# A minibinder for a LuxR family transcriptional regulator from Rhodobacterales

Target sequence: MSGAATATFHVHIVDDDDGVRRALIRLVSSAKFDARGHADAEAFLGEFDPALPGCAILDMYLPKLNGFDLQQEIAAIAPNYPVLFLTGRGDIGMGVKAMKEGAFDFLTKPVQSEKLLATLAAAKTQVEETLTAARDAARYEERHQSLTPREVEVLAAVVDGNLNKQIAHDLGLAEKTVKVHRARVMKKMGLRSIADLVRASITKRIDEP

Starting binder: MTKEKRIEMLIRGFKENLKFSLQYIEAVRKFSSGKRARKIIAEILQQARQDAQRFLRVLKRILSE

Modelled complex:
């Protein structure tokens, strides 16, 4: 199978404690992620490339720009970029606030290796699903452009769940003609079932978590 | 990284997200009509509004630093 399945997932670790940062880099690298450490928000932002698949692990307290403010900046740049917080016991309220503002998760210190790695795997899966959905939408649009205006009308009615009889009535067509248009739509869209057509036409949007 | 560079990244990200939202709205309008389409478009617009609000909050914070 293609090498696309081996695309690197970048894990940025932002923590001003050198020991914690190095320990996390070792742990994350052992799970075959590309781990990169940063001592503060400015260092991270200087290396952050929102076009690359990845996530950020943020300490709640960072010098100058706290973890919550950094999370908001990441979200404003790339709203689907997963952010995971590491919180101390007294910071749980901030972790809850960060979740309400769209953070992927938070973990309490000291960090359990198994929990961190499971959370990173989940973040990677979410990023991969988002990328797949965007790719599918682009391909759907390309095929949609090959439809005639009448076929577009029939497609829209099918996606809305209308029966051939209803479509024929609404468009002023014979039911036989609707069946012909429907068959042409399915062929041009390259889909085998109405369920697949509906799913593809209403697939995930940018407001998905 | 300078304030100017951070603002540039912010603007680029916002432009890309808005472009994506508009492309999805246009795709839904082409594929679908009726109640289902209106619901999806409303959800896309609500997310775009939240993205714009966040963009403005973050921009204001950077400018006040």
């Amino acid at each position: 199978m293609s090498g696309a399945a081996t695309a690197t997932f970048h894990v940025h670790i932002v923590d001003d404690d050198d020991g914690v940062r190095r320990a996390l880099i070792r742990l994350v690298s052992s799970a075959k992620f590309d781990a990169r450490g940063h001592a503060d928000a400015e260092a991270f932002l200087g290396e952050f490339d929102p076009a690359l698949p990845g996530c950020a692990i943020l300490d709640m307290y960072l010098p100058k720009l706290n973890g919550f403010d950094l999370q908001q900046e990441i979200a404003a740049i790339a709203p689907n970029y997963p952010v995971l917080f590491l919180t101390g016991r007294g910071d749980i309220g901030m972790g809850v606030k960060a979740m309400k503002e769209g953070a992927f998760d938070f973990l309490t210190k000291p960090v359990q290796s198994e929990k961190l790695l499971a959370t990173l795997a989940a973040a990677k899966t979410q990023v991969e699903e988002t990328l797949t959905a965007a790719r599918d939408a682009a391909r759907y649009e390309e095929r949609h452009q090959s439809l005639t205006p009448r076929e577009v009308e029939v497609l829209a009615a099918v996606v809305d769940g209308n029966l051939n009889k209803q479509i024929a009535h609404d468009l002023g067509l014979a039911e036989k003609t609707v069946k012909v248009h429907r068959a042409r739509v399915m062929k041009k869209m390259g889909l085998r079932s109405i369920a697949d057509l509906v799913r593809a036409s209403i697939t995930k949007r940018i407001d998905e978590p | 990284m300078t304030k100017e560079k951070r603002i540039e990244m912010l603007i680029r990200g916002f432009k890309e997200n808005l472009k994506f939202s508009l492309q999805y709205i246009e795709a839904v309008r082409k594929f679908s009509s009726g109640k289902r389409a209106r619901k999806i478009i409303a959800e896309i617009l609500q997310q775009a509004r939240q993205d714009a609000q966040r963009f403005l909050r973050v921009l204001k914070r950077i400018l006040s630093e």

All structures and binding outcomes here were computed, and none was measured.

## The binder's termini and the target's helix around E73

The R6Y mutant ranked far lower for predicted binding than the starting design, the first incumbent. In the binder's first helix, R6 had packed against the target's L45 and formed a salt bridge with its E73. Tyrosine cannot supply that positive charge, which may be why no reliable binding pose emerged.

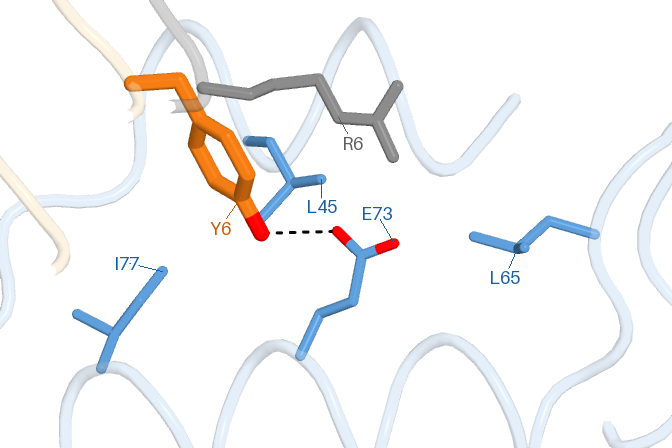
R6Y near the target's L45, E73 and I77, with the old side chain gray, the new one orange and target residues blue. In every panel, a dashed line is a polar contact in that particular model; the text follows the consensus of the predictions, so the two can differ.

With L10V, one turn along that helix, predicted engagement remained about steady. Leucine had rested on the target's A76, whereas valine rested on its I77. One small hydrophobic contact apparently replaced another, and the incumbent kept L10.

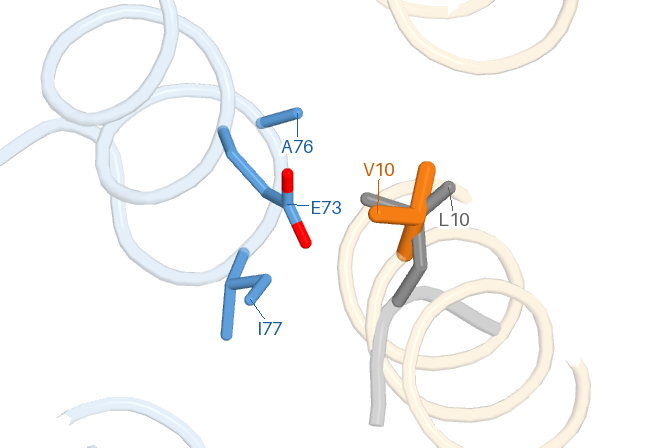
L10V beside the target's E73, A76 and I77.

The modelled grip of the E65L mutant loosened greatly. The binder's C-terminal glutamate had only grazed the target's L65, yet with leucine there the complex could not be predicted with confidence. So faint a contact does not explain the loss.

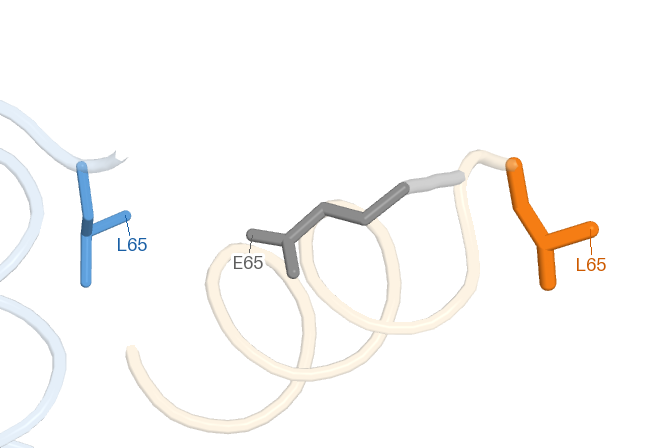
E65L near the target's L65, with the mutant laid onto the earlier pose.

E65N was read as a probable loss in affinity, though a smaller one. Asparagine kept the position polar but also left the pose uncertain. Both replacements removed a negative charge, which may have mattered, although no salt bridge supported that idea.

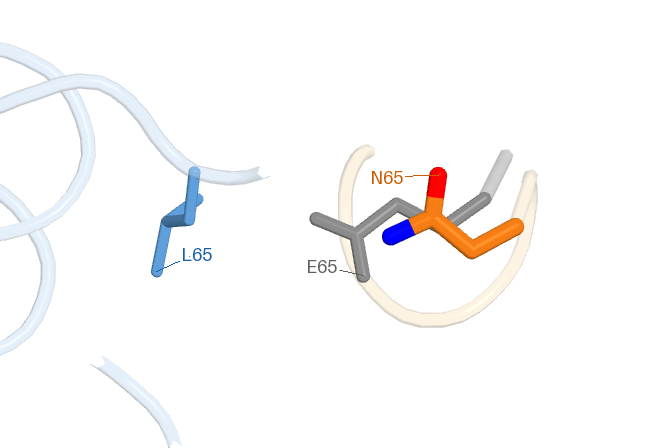
E65N near the target's L65.

The mutant combining L10F, G34Q and R54S was classed as strongly affinity-reducing in the prediction, with no dependable pose. It enlarged the side chain against the target's A76 and replaced a loop glycine that skimmed the target's D160. It also shortened R54, in the binder's second helix, which had hydrogen-bonded to the target's Q72 and lain across its A75 and A76. No single change could be blamed.

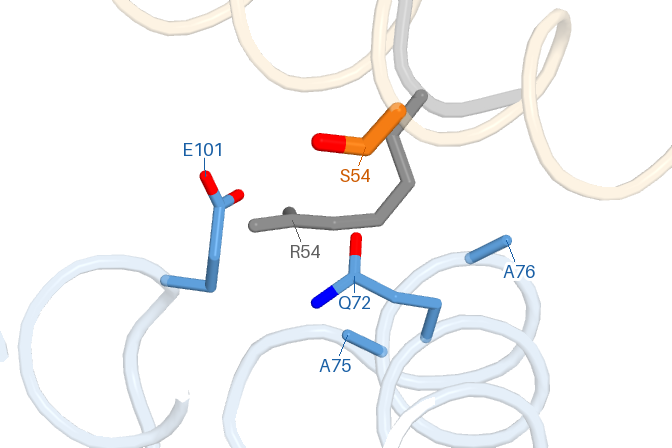
R54S by the target's Q72, A75 and A76, with the mutant laid onto the earlier pose.

## The surfaces around the target's Y140 and P79

Against the incumbent, F31L ranked higher for predicted binding and took its place. At the end of the binder's first helix, phenylalanine had contacted the target's Y140, H144, L155 and S201, while leucine retained only S201. Since the contacts dwindled, they did not explain the gain, but the ring may have been an awkward fit.

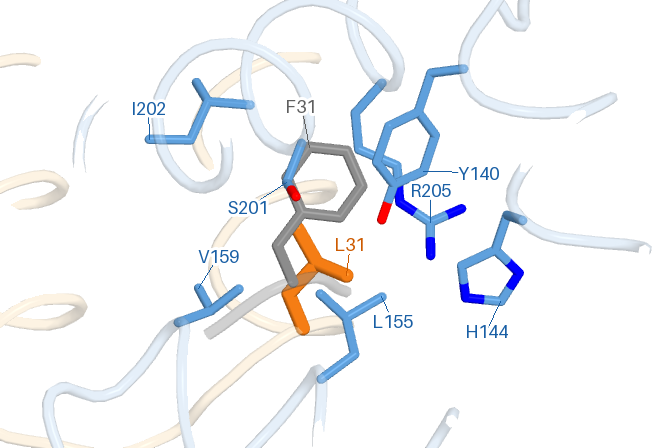
F31L among the target's Y140, H144, L155 and S201.

Engagement of the F55Y mutant was predicted to stay much the same, and it was not kept. Both rings, on the binder's second helix, only brushed the target's A76, so the added hydroxyl presumably had little to act on. Elsewhere, the binder's L31 picked up the target's V159.

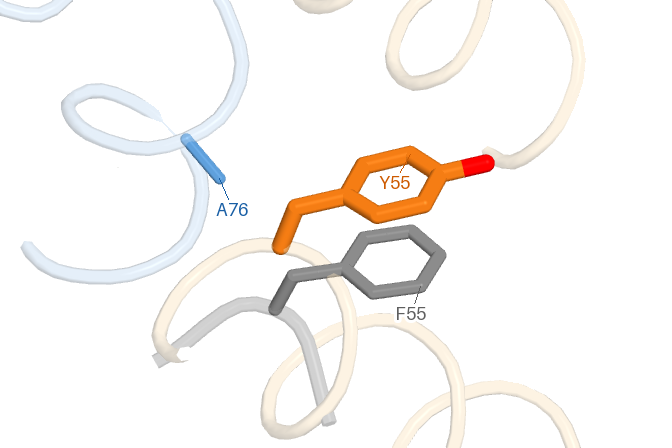
F55Y near the target's A76.

Together, Q23E, V28W and L31Y sharply loosened the modelled grip and left no trustworthy pose. Neither Q23 nor V28 had made a steady contact from the first helix, while L31 had touched the target's S201. Two added aromatic side chains might have crowded the helix end, but their effects could not be separated from that of the new charge.

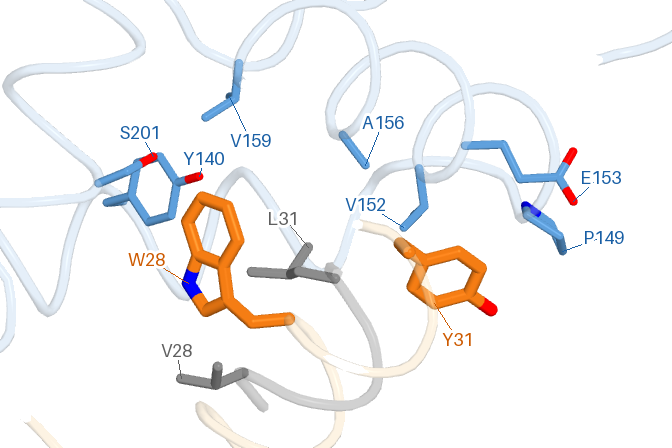
L31Y and V28W with the target's Y140, V152, A156, V159 and S201.

D51N was judged a likely gain in affinity and became the incumbent. Both side chains, midway along the second helix, scarcely reached the target's P79. Removing a charge beside a nonpolar proline may have lowered the cost of shedding water. The binder's L31 also gained the target's V159, but it had done so in F55Y without benefit.

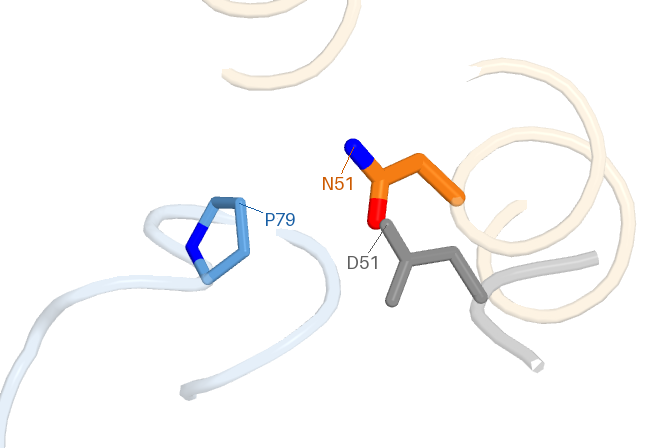
D51N beside the target's P79.

The mutant carrying Q23L, A27V and L31Q was classed as affinity-enhancing in the model, and all three changes were carried forward. Where Q23 had lacked a steady partner, leucine packed on the target's A137, A138 and E141. Valine at 27 kept alanine's contact with the target's Y140 and added its A137. Glutamine at 31 held the target's Y140 but gave up its L155 and V159.

The pose shifted, the binder's R54 gained packing on the target's Q72, and its S32 lost a hydrogen bond to the target's D160. Broader hydrophobic cover of the target's A137 helix was a plausible cause of the gain, though no change was tested alone.

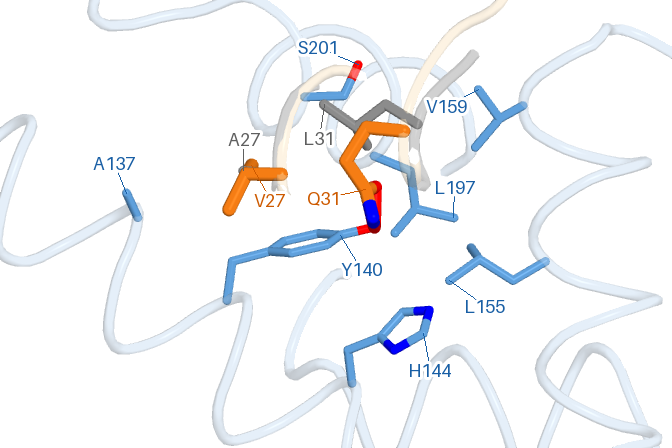
L31Q and A27V near the target's A137, Y140, L155 and V159, with the old binder laid onto the new pose.

K30Y ranked far below the incumbent for predicted binding. Lysine, late in the first helix, had formed a salt bridge with the target's E141 and leaned on its H144. Tyrosine instead met the target's V158, V159, M186 and L191. The binder's N17 lost a hydrogen bond to the target's I77 backbone, and its Y24 left the target's A134. The ring may have suited its new surroundings poorly, but the contacts did not settle the cause.

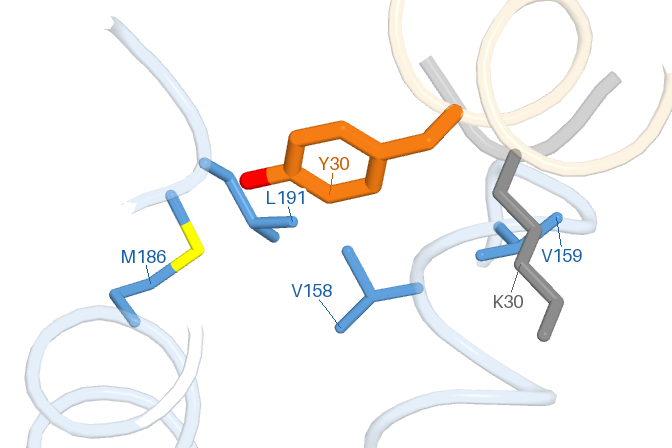
K30Y with the target's V158, V159, M186 and L191, with the old binder laid onto the new pose.

## The patches around the target's A76 and E141

With V58W, predicted engagement faded severely, and no convincing pose remained. Valine on the second helix had nestled against the target's Q72, E73 and A76. Closely packed helices leave little spare room, and tryptophan was probably too large.

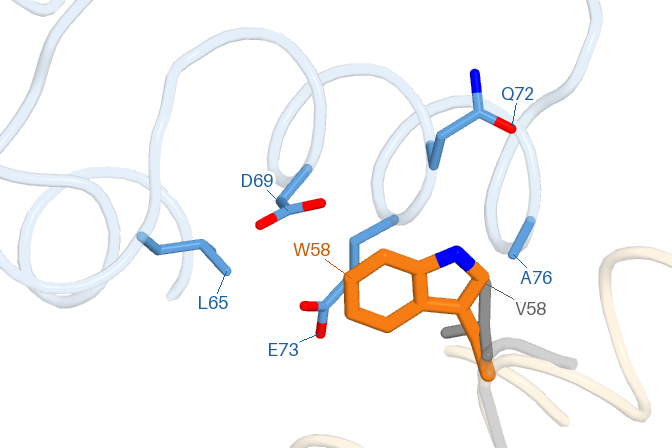
V58W against the target's D69, Q72, E73 and A76.

The computed grip of V27L loosened. Valine had touched the target's A137 and Y140, but leucine reached only Y140, while the binder's Y24 traded the target's A134 for its S201. Valine branches closer to the backbone, which perhaps suited the shallow surface at the target's A137.

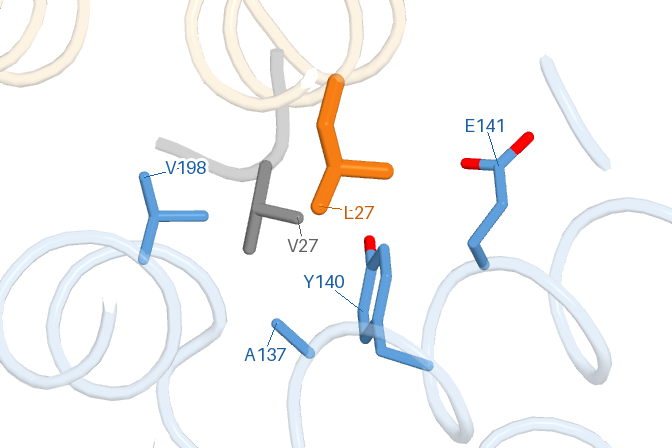
V27L beside the target's A137, Y140 and E141.

N17F, E43Y and R54W together were read as a large probable loss in affinity, without a credible pose. The binder's N17 had hydrogen-bonded to the target's I77 backbone and packed on its P79, and R54 had bonded to the target's Q72 while covering its A75 and A76. Replacing the binder's E43 removed a like charge near the target's D207. Any relief there was presumably outweighed by added bulk or lost hydrogen bonds.

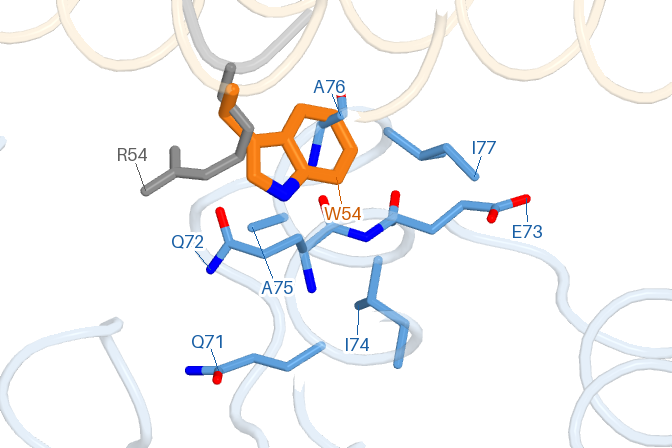
R54W by the target's Q72, A75 and A76, with the mutant laid onto the earlier pose.

K30L was classed as roughly affinity-neutral in the prediction, so lysine stayed. In a shifted pose, leucine exchanged the target's E141 and H144 for its L155, V158, V185 and M186, plus a backbone hydrogen bond to its R182. The binder's F20 gained the target's A133 and A137, and its L23 moved from the target's E141 to Y140. This packing may have offset the missing salt bridge. The binder's N17 and Y24 lost the same contacts as in K30Y, so those losses alone could not account for the tyrosine result.

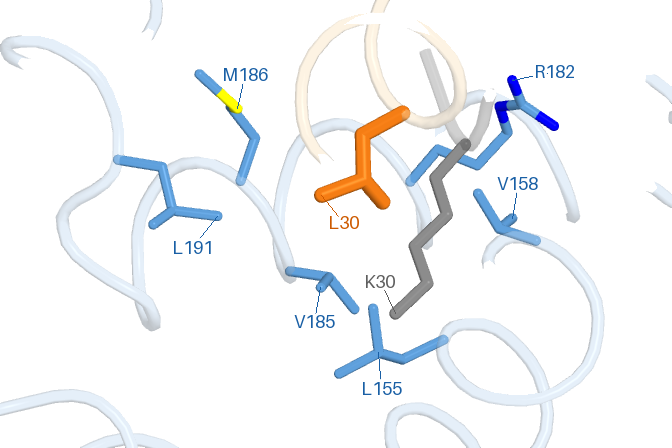
K30L among the target's L155, V158, R182, V185 and M186, with the old binder laid onto the new pose.

E26R outranked the incumbent for predicted binding and replaced it. Glutamate on the first helix had been just within reach of the target's E141, whereas arginine formed a salt bridge with it. The charge reversal likely turned a mild repulsion into an attraction.

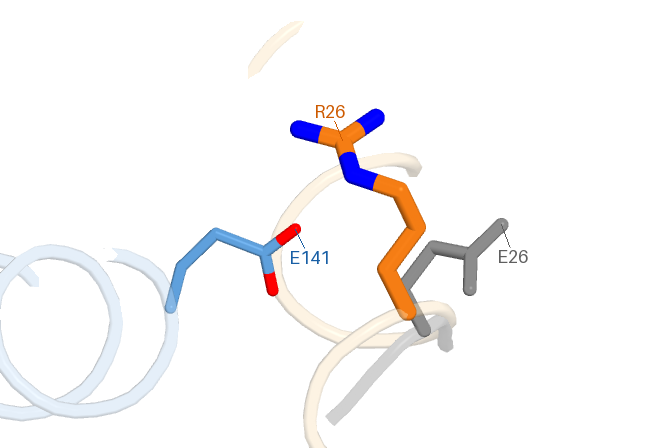
E26R facing the target's E141.

## The face opposite the target's Q72 and A76

The engagement of L10W was predicted to fade drastically. Leucine had fitted against the target's A76, but tryptophan yielded no well-defined pose. Valine had been tolerated and phenylalanine had appeared in another heavily penalized mutant, which suggested a limit on size.

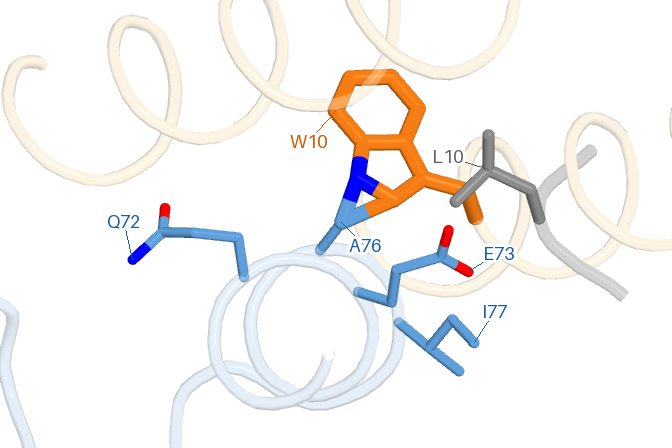
L10W against the target's Q72, E73, A76 and I77.

The modelled grip loosened when R36Q, R54Q and R57Y were combined in the second helix. Position 36 lost its salt bridge to the target's D196, and position 57 lost a faint touch on the target's Q72. Glutamine at 54 preserved arginine's contacts with the target's Q72, A75 and A76 and added a bond to the Q72 backbone. The binder's Y24 also gained a hydrogen bond to the target's A134 backbone, and its I44 met the target's V198. The broken salt bridge was a plausible cause of the loss, though it was not isolated.

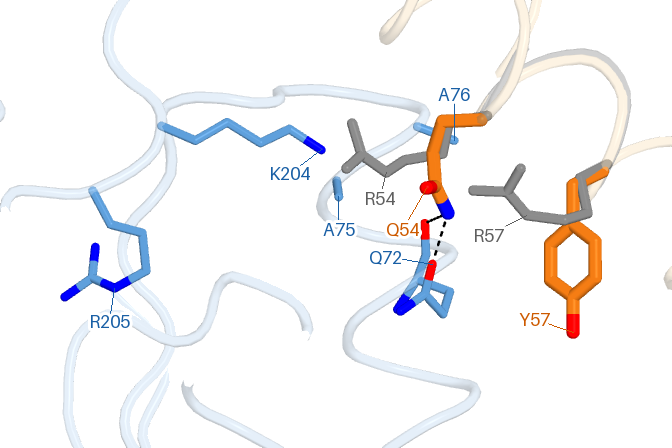
R54Q and R57Y near the target's Q72, A75 and A76.

## What the target favors

The best design was the E26R incumbent, which differed from the start by Q23L, E26R, A27V, F31Q (by way of leucine) and D51N. It ranked far above the start for predicted binding, with a confidently modelled interface.

Final binder: MTKEKRIEMLIRGFKENLKFSLLYIRVVRKQSSGKRARKIIAEILQQARQNAQRFLRVLKRILSE

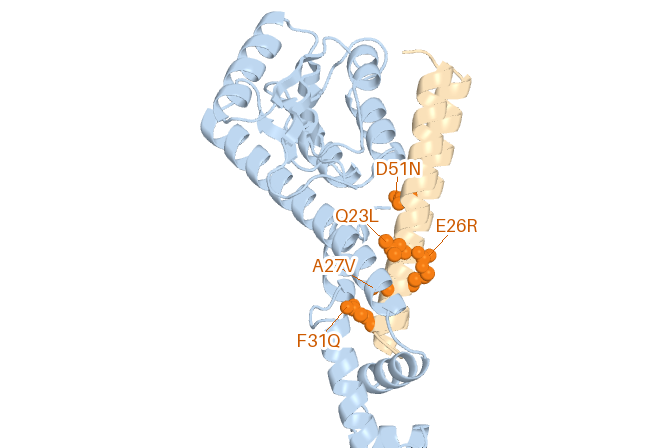
The final complex, with the target pale blue, the binder pale orange and side chains that differ from the start as orange spheres.

Along the target's helix from A134 to E141, the predictions favored a hydrophobic stripe of the binder's F20, L23, Y24 and V27, with valine preferred to leucine at 27. The binder's R26 and K30 paired with the target's E141, although leucine could stand in at 30. At 31, leucine was preferred to phenylalanine, and the final glutamine hydrogen-bonded to the target's backbone at R192, I194 and A195. Nearby, the binder's R36 and E43 paired with the target's D196 and R199.

Around the target's A76, the predictions favored compact aliphatic side chains at binder positions 10 and 58. Polar residues framed them: the binder's R6 and R61 met the target's E73, R61 also met its D69, R54 bonded to its Q72, and N17 bonded to its I77 backbone. Neutral asparagine was preferred to aspartate at 51, beside the target's P79.

The predictions disfavored tryptophan at binder positions 10 and 58, tyrosine at 6 and 30, and, for unclear reasons, leucine or asparagine in place of the binder's terminal E65.